Interviewer: What surface does the binder cover on this target, a bacterial ribosome-associated protein?

Designer: A short helix and the loop leading into it, where leucines lie among polar and charged side chains.

Interviewer: The target's sequence is: MEKIIELKDEFIRLDQALKRGDLVQSGGHAKLLIQEGQVLVNGEVEYRRGKKLLAGDRISLNGQELLIK

The starting minibinder, 85 residues long, is: MREEEREIERLARRAVEVFRRSGAEEAARRAFEDVLRYARRRRMSRREARRFAVRLYLRAVQRIRDEPGRERAYDVFAEYLDRFD

Structure prediction before any mutation:
């Protein structure tokens, strides 16, 4: 399933995007998943919870996908 | 690998028991102490211990997903990762 996250600003942080997309239950949950290496950004593992996501970026976690617009 | 996974499961169950009895802060503190003890016994590097902690904390909070305070637990456990930095 793919969810659309619409930017309100220039970017959104990876941990915030995961929360906005309801893929995690808190900032701490996002931090744990990101730092374990379960989150992909554009097909590559991202370990930085504050990674700035721009329009066109795709995030994957456990078969769920987010598209940033 | 298999031994480490069994230890993660055991310690995660212990953390859940502490959470139910004493709350998220005590569970996180106890789990952190357990990580340090295990890491010392296995002569883990700081990086290895941190990765073990991440796996343990995720497993523990996953087991309390339907209980009050789970969001707090995620946050408190995640804050303890900073102690490995």
């Amino acid at each position: 399933m793919e969810k659309i996250i619409e930017l309100k600003d220039e970017f959104i942080r990876l941990d915030q995007a995961l929360k906005r997309g309801d893929l995690v239950q808190s900032g701490g949950h996002a931090k744990l998943l990101i730092q374990e290496g379960q989150v992909l950004v554009n097909g590559e593992v991202e370990y930085r919870r504050g990674k700035k996501l721009l329009a066109g970026d795709r995030i994957s976690l456990n078969g769920q996908e987010l598209l940033i617009k | 690998m298999r031994e480490e996974e069994r230890e993660i499961e055991r310690l995660a169950r212990r953390a859940v028991e502490v959470f139910r009895r004493s709350g998220a802060e005590e569970a996180a503190r106890r789990a952190f102490e357990d990580v340090l003890r295990y890491a010392r016994r296995r002569r883990m590097s700081r990086r290895e211990a941190r990765r073990f902690a991440v796996r343990l904390y995720l497993r523990a909070v996953q087991r309390i997903r339907d209980e009050p305070g789970r969001e707090r637990a995620y946050d408190v456990f995640a804050e303890y990762l900073d102690r490995f930095d």

How do they meet?

Designer: The binder's helix 3 lays Val54, Tyr57 and Leu58 across the target's Leu32, Leu33, Gln35 and Glu36. Its helix 4 covers the target from Gln25 to Leu32, with binder Asp82 forming a salt bridge to target Lys31. All the structures and outcomes here are predicted rather than measured.

Interviewer: What does L58E do?

Designer: It scores below the baseline, meaning the best design so far. In helix 3, Leu58 rests against the target's Leu32, Leu33 and Glu36. Glutamate probably suffers from bringing charge against the leucines and near another acid, and the variant has no reliable predicted placement.

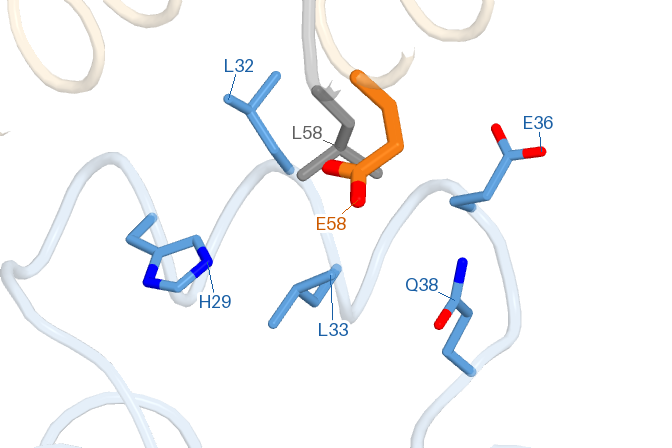
L58E near target Leu32, Leu33 and Glu36, with the old side chain gray, the new one orange and target residues blue. Only one of the repeated predictions is pictured each time, with dashes for its possible hydrogen bonds; a bond that most other predictions lack is treated as absent in the text.

Interviewer: And R70P, in helix 4?

Designer: That scores about level with the baseline and isn't kept. Arg70's hydrogen bond to target Gln25 gives way to a glancing contact from proline. Meanwhile, binder Tyr74 gains a hydrogen bond to that glutamine and binder Val61 meets target Leu32, which may offset the loss.

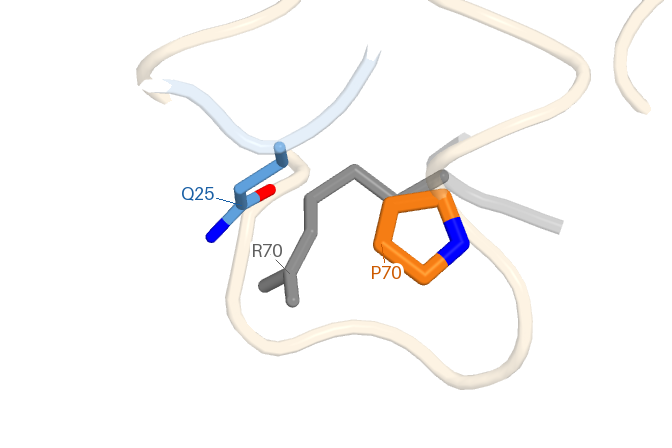
R70P beside the target's Gln25.

Interviewer: How does R50K fare?

Designer: It scores above the baseline and is carried forward. Arg50, in helix 3, hydrogen-bonds to target Gln35, whereas lysine only grazes it. That bond appears dispensable, though the contacts don't explain the gain.

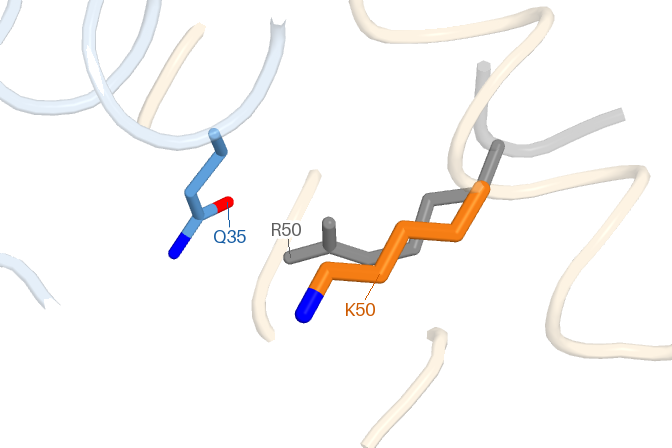
R50K beside the target's Gln35.

Interviewer: What about A78W?

Designer: This variant scores far below the baseline. Ala78, in helix 4, nestles against the target's Gly28, Lys31 and Leu32, and its backbone hydrogen-bonds to that lysine. With tryptophan, no convincing complex emerges. Glycine lets a neighboring helix come very close, so there is probably no room for a large ring.

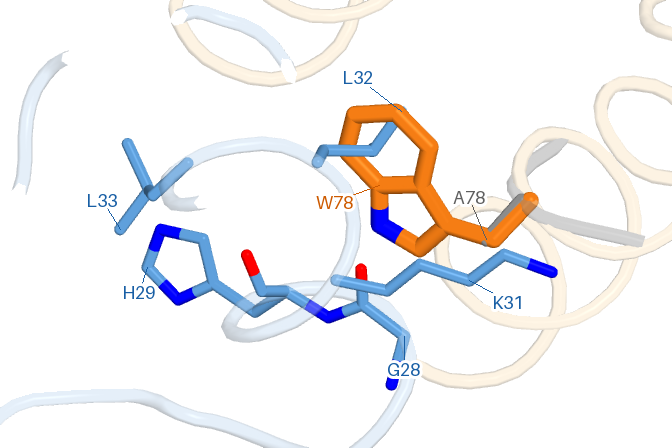
A78W laid onto the earlier design's pose, near target Gly28, Lys31 and Leu32.

Interviewer: What happens with R51Q and A78E together?

Designer: The pair scores far below the baseline, and the binder's placement becomes uncertain. Arg51, in helix 3, has no lasting target contact, so suspicion falls on glutamate crowding Ala78's snug site, despite the positive target Lys31 nearby. This variant can't separate the mutations, though.

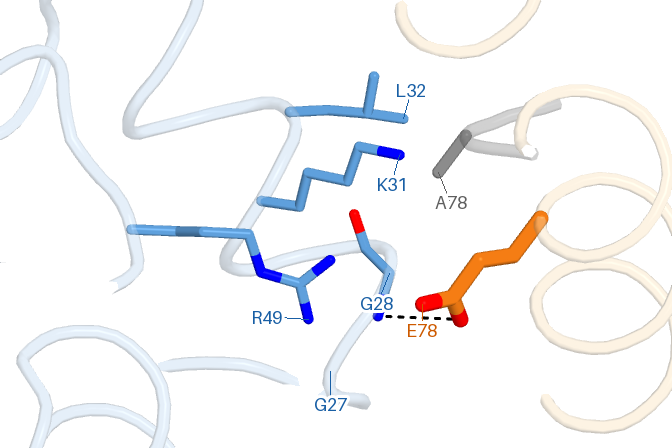
A78E near the target's Gly28, Lys31 and Leu32.

Interviewer: And D75L?

Designer: It scores far below the baseline. From helix 4, Asp75 hydrogen-bonds to target Ser26 and the backbone of target Gly28, at the start of the target's helix. Aspartate suits such places, where backbone amides are exposed. Leucine's side chain can't accept hydrogen bonds, which likely explains why no dependable binding mode is found.

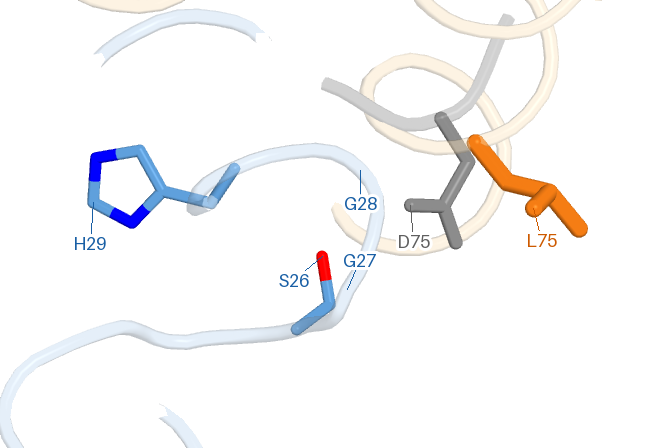
D75L with the target's Ser26, Gly27, Gly28 and His29.

Interviewer: How does L58F compare?

Designer: Far below the baseline is where it scores, with no clear docking arrangement. Phenylalanine is hydrophobic like Leu58, but larger and flatter. Since glutamate also loses here, the patch formed by target Leu32, Leu33 and Glu36 seems to want leucine's shape as well as its greasiness.

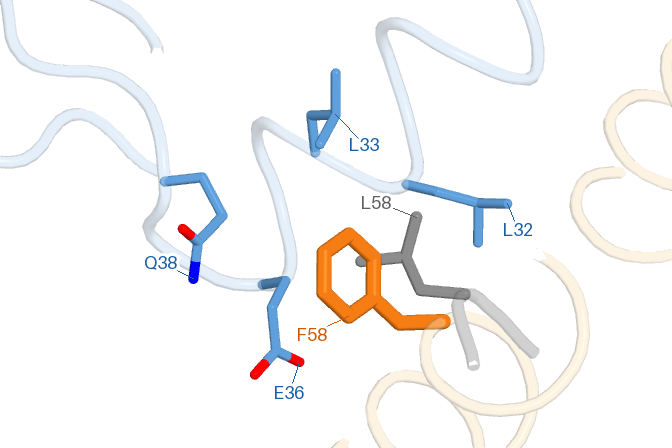
L58F with the target's Leu32, Leu33, Glu36 and Gln38.

Interviewer: What does Y57W do?

Designer: That one scores below the baseline. Tyr57, in helix 3, leans on target Leu32, but with tryptophan the prediction can't place the binder with confidence. The double ring may be too bulky.

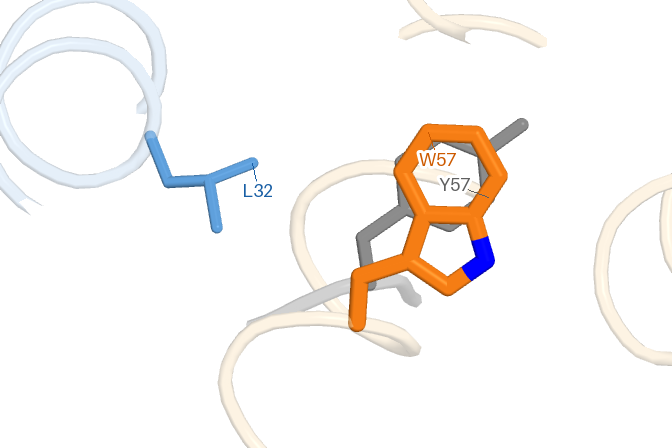
Y57W beside the target's Leu32.

Interviewer: And Y57F?

Designer: It scores above the baseline and is kept, alongside R50K. Phenylalanine lies against target Leu32 as tyrosine does. Only the hydroxyl is gone, which suggests that a purely nonpolar ring of this size better suits the leucine.

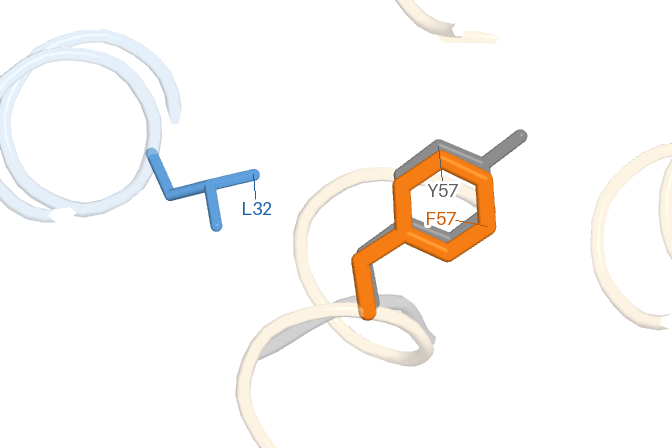
Y57F beside the target's Leu32.

Interviewer: What about K50N with V54W?

Designer: Together they score far below the baseline, leaving no trustworthy model of the complex. In helix 3, Lys50 only brushes target Gln35, while Val54 sits against target Leu32, Gln35 and Glu36. Crowding by tryptophan is plausible, but the asparagine may contribute.

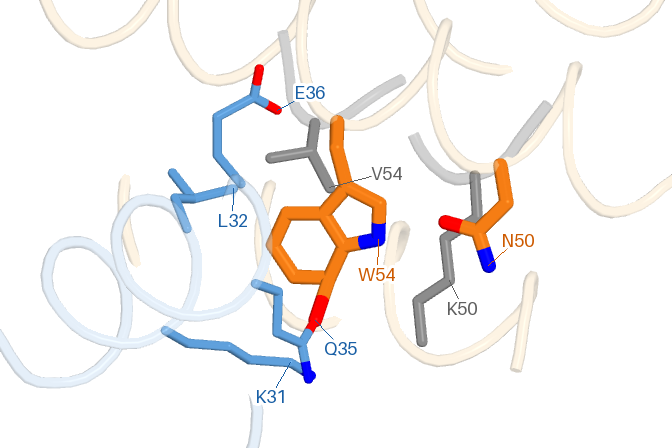
V54W and K50N with the target's Lys31, Leu32, Gln35 and Glu36.

Interviewer: How does M1S fare?

Designer: It scores above the baseline and becomes the new one. Neither methionine nor serine, in the loop at the binder's N-terminus, holds a contact with the target, so the interface offers no explanation.

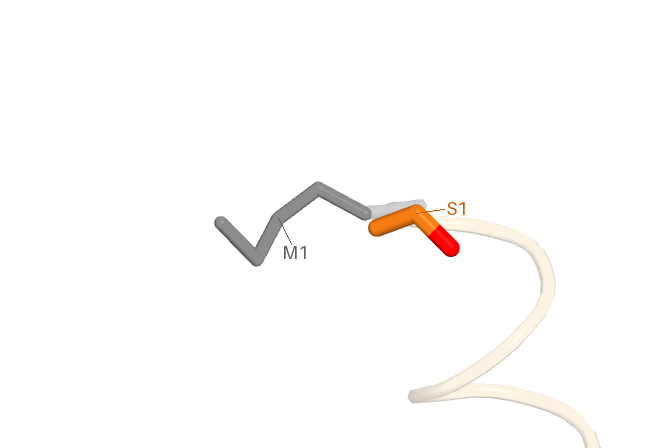
M1S, with no target residue close enough to be drawn.

Interviewer: And V35I, in the binder's helix 2?

Designer: The variant scores far below the baseline. Neither side chain consistently touches the target, yet binder Ala78 loses its packing against target Leu32. Perhaps the extra carbon shifts how the binder's helices fit together, altering the interface from behind.

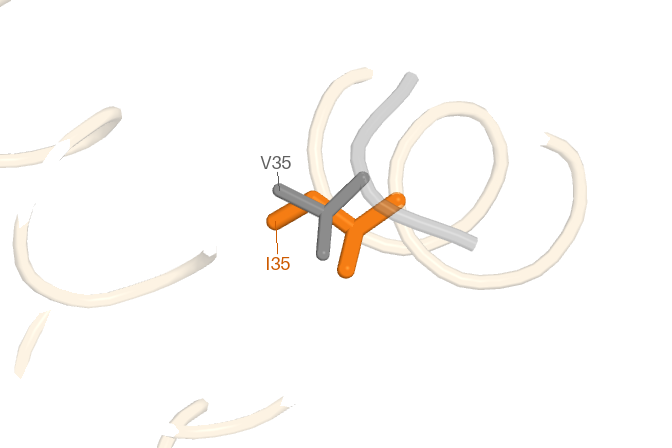
V35I, with no target residue near enough to show.

Interviewer: What comes of F32Y plus Y80W?

Designer: This pair scores above the baseline, and both are carried forward. The positions, in binder helices 2 and 4, make no steady contact with the target before or after, and binder Leu81 stops packing against target Lys31 and Leu32. The contacts don't account for the gain, and neither mutation can be credited alone.

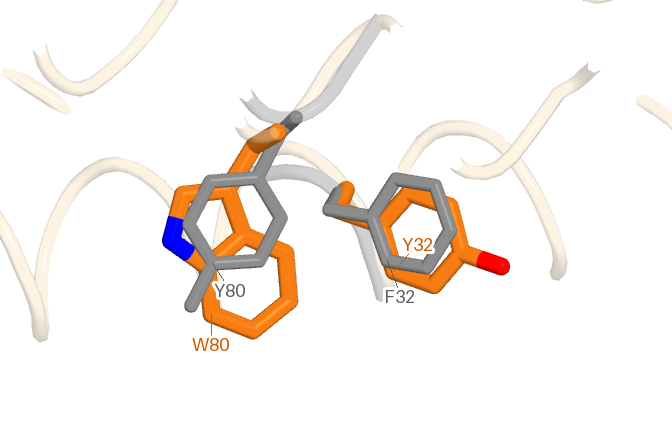
F32Y and Y80W, with no target residue within drawing distance.

Interviewer: What does Y74N do?

Designer: It scores below the baseline. Tyr74, in helix 4, spans the target's Gln25, His29 and Leu32 and hydrogen-bonds to the histidine. Asparagine still touches that histidine but bonds to the glutamine and no longer reaches the leucine. Binder Arg70 loses its bond to target Gln25, while binder Arg65 gains a backbone hydrogen bond with that residue and binder Val61 meets target His29. These rearrangements apparently can't replace the ring's broad coverage.

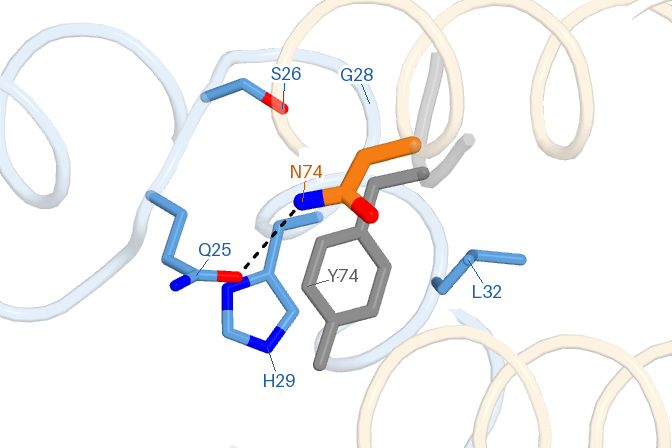
Y74N near the target's Gln25, His29 and Leu32.

Interviewer: And V54T?

Designer: That scores far below the baseline. Val54 contacts target Gln35 and Glu36, while threonine keeps only the glutamate. Binder Tyr74 also trades its hydrogen bond with target His29 for one with target Gln25, and leaves target Leu32. Threonine is about valine's size, so its polarity is the likely problem.

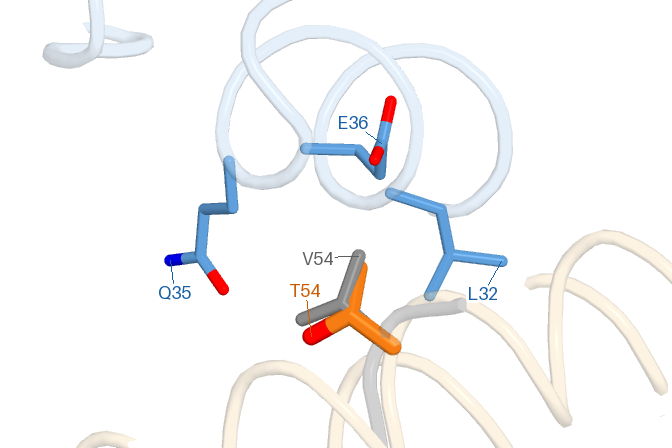
V54T with the target's Leu32, Gln35 and Glu36.

Interviewer: How about A31S with A78E?

Designer: The combination scores far below the baseline, without a settled position on the target. Ala31, in binder helix 2, has no stable target contact, whereas binder Ala78 touches target Gly28 and bonds through its backbone to target Lys31. Glutamate is never tested alone here, but every variant enlarging Ala78 loses heavily, which points to a lack of space.

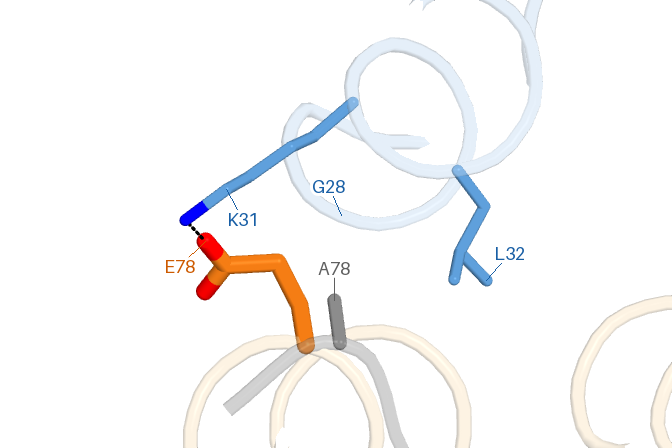
A78E with the target's Gly28, Lys31 and Leu32.

Interviewer: Which design is best overall?

Designer: The one carrying M1S, F32Y, R50K, Y57F and Y80W. It scores far above the start, and its interface is predicted with confidence. Its sequence is: SREEEREIERLARRAVEVFRRSGAEEAARRAYEDVLRYARRRRMSRREAKRFAVRLFLRAVQRIRDEPGRERAYDVFAEWLDRFD

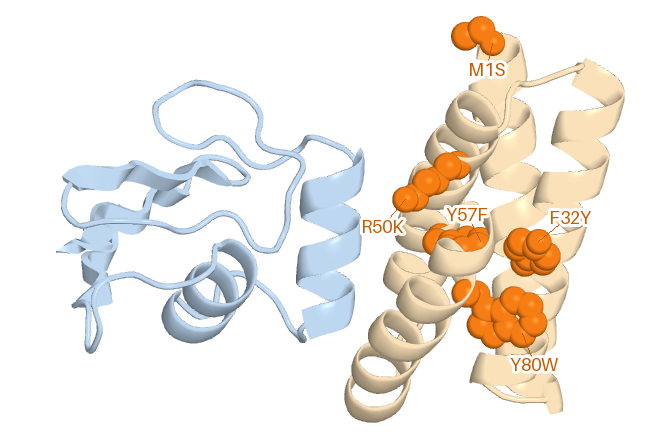
The whole final complex, with the target pale blue, the binder pale orange and side chains that differ from the start as orange spheres.

Interviewer: So what does this target want from a binder?

Designer: On helix 3, the predictions favor closely fitted nonpolar side chains: Val54 against target Gln35 and Glu36, Phe57 on target Leu32, and Leu58 across target Leu32, Leu33 and Glu36.

On helix 4, they favor tiny Ala78 opposite target Gly28, Asp75 accepting hydrogen bonds where the target's helix begins, and Tyr74 offering both a ring and a hydrogen bond to target His29. Binder Asp82 pairs with target Lys31 and binder Arg55 rests on target Glu36, though no variant tests either. The hydrogen bonds from binder Arg50 and Arg70 look dispensable.

The predictions disfavor extra bulk at binder positions 57, 58 and 78, polar side chains at 54 and 58, a hydrophobic one at 75, and losing the ring at 74. Positions away from the interface deserve care too, since even a conservative mutation there can sharply lower predicted binding.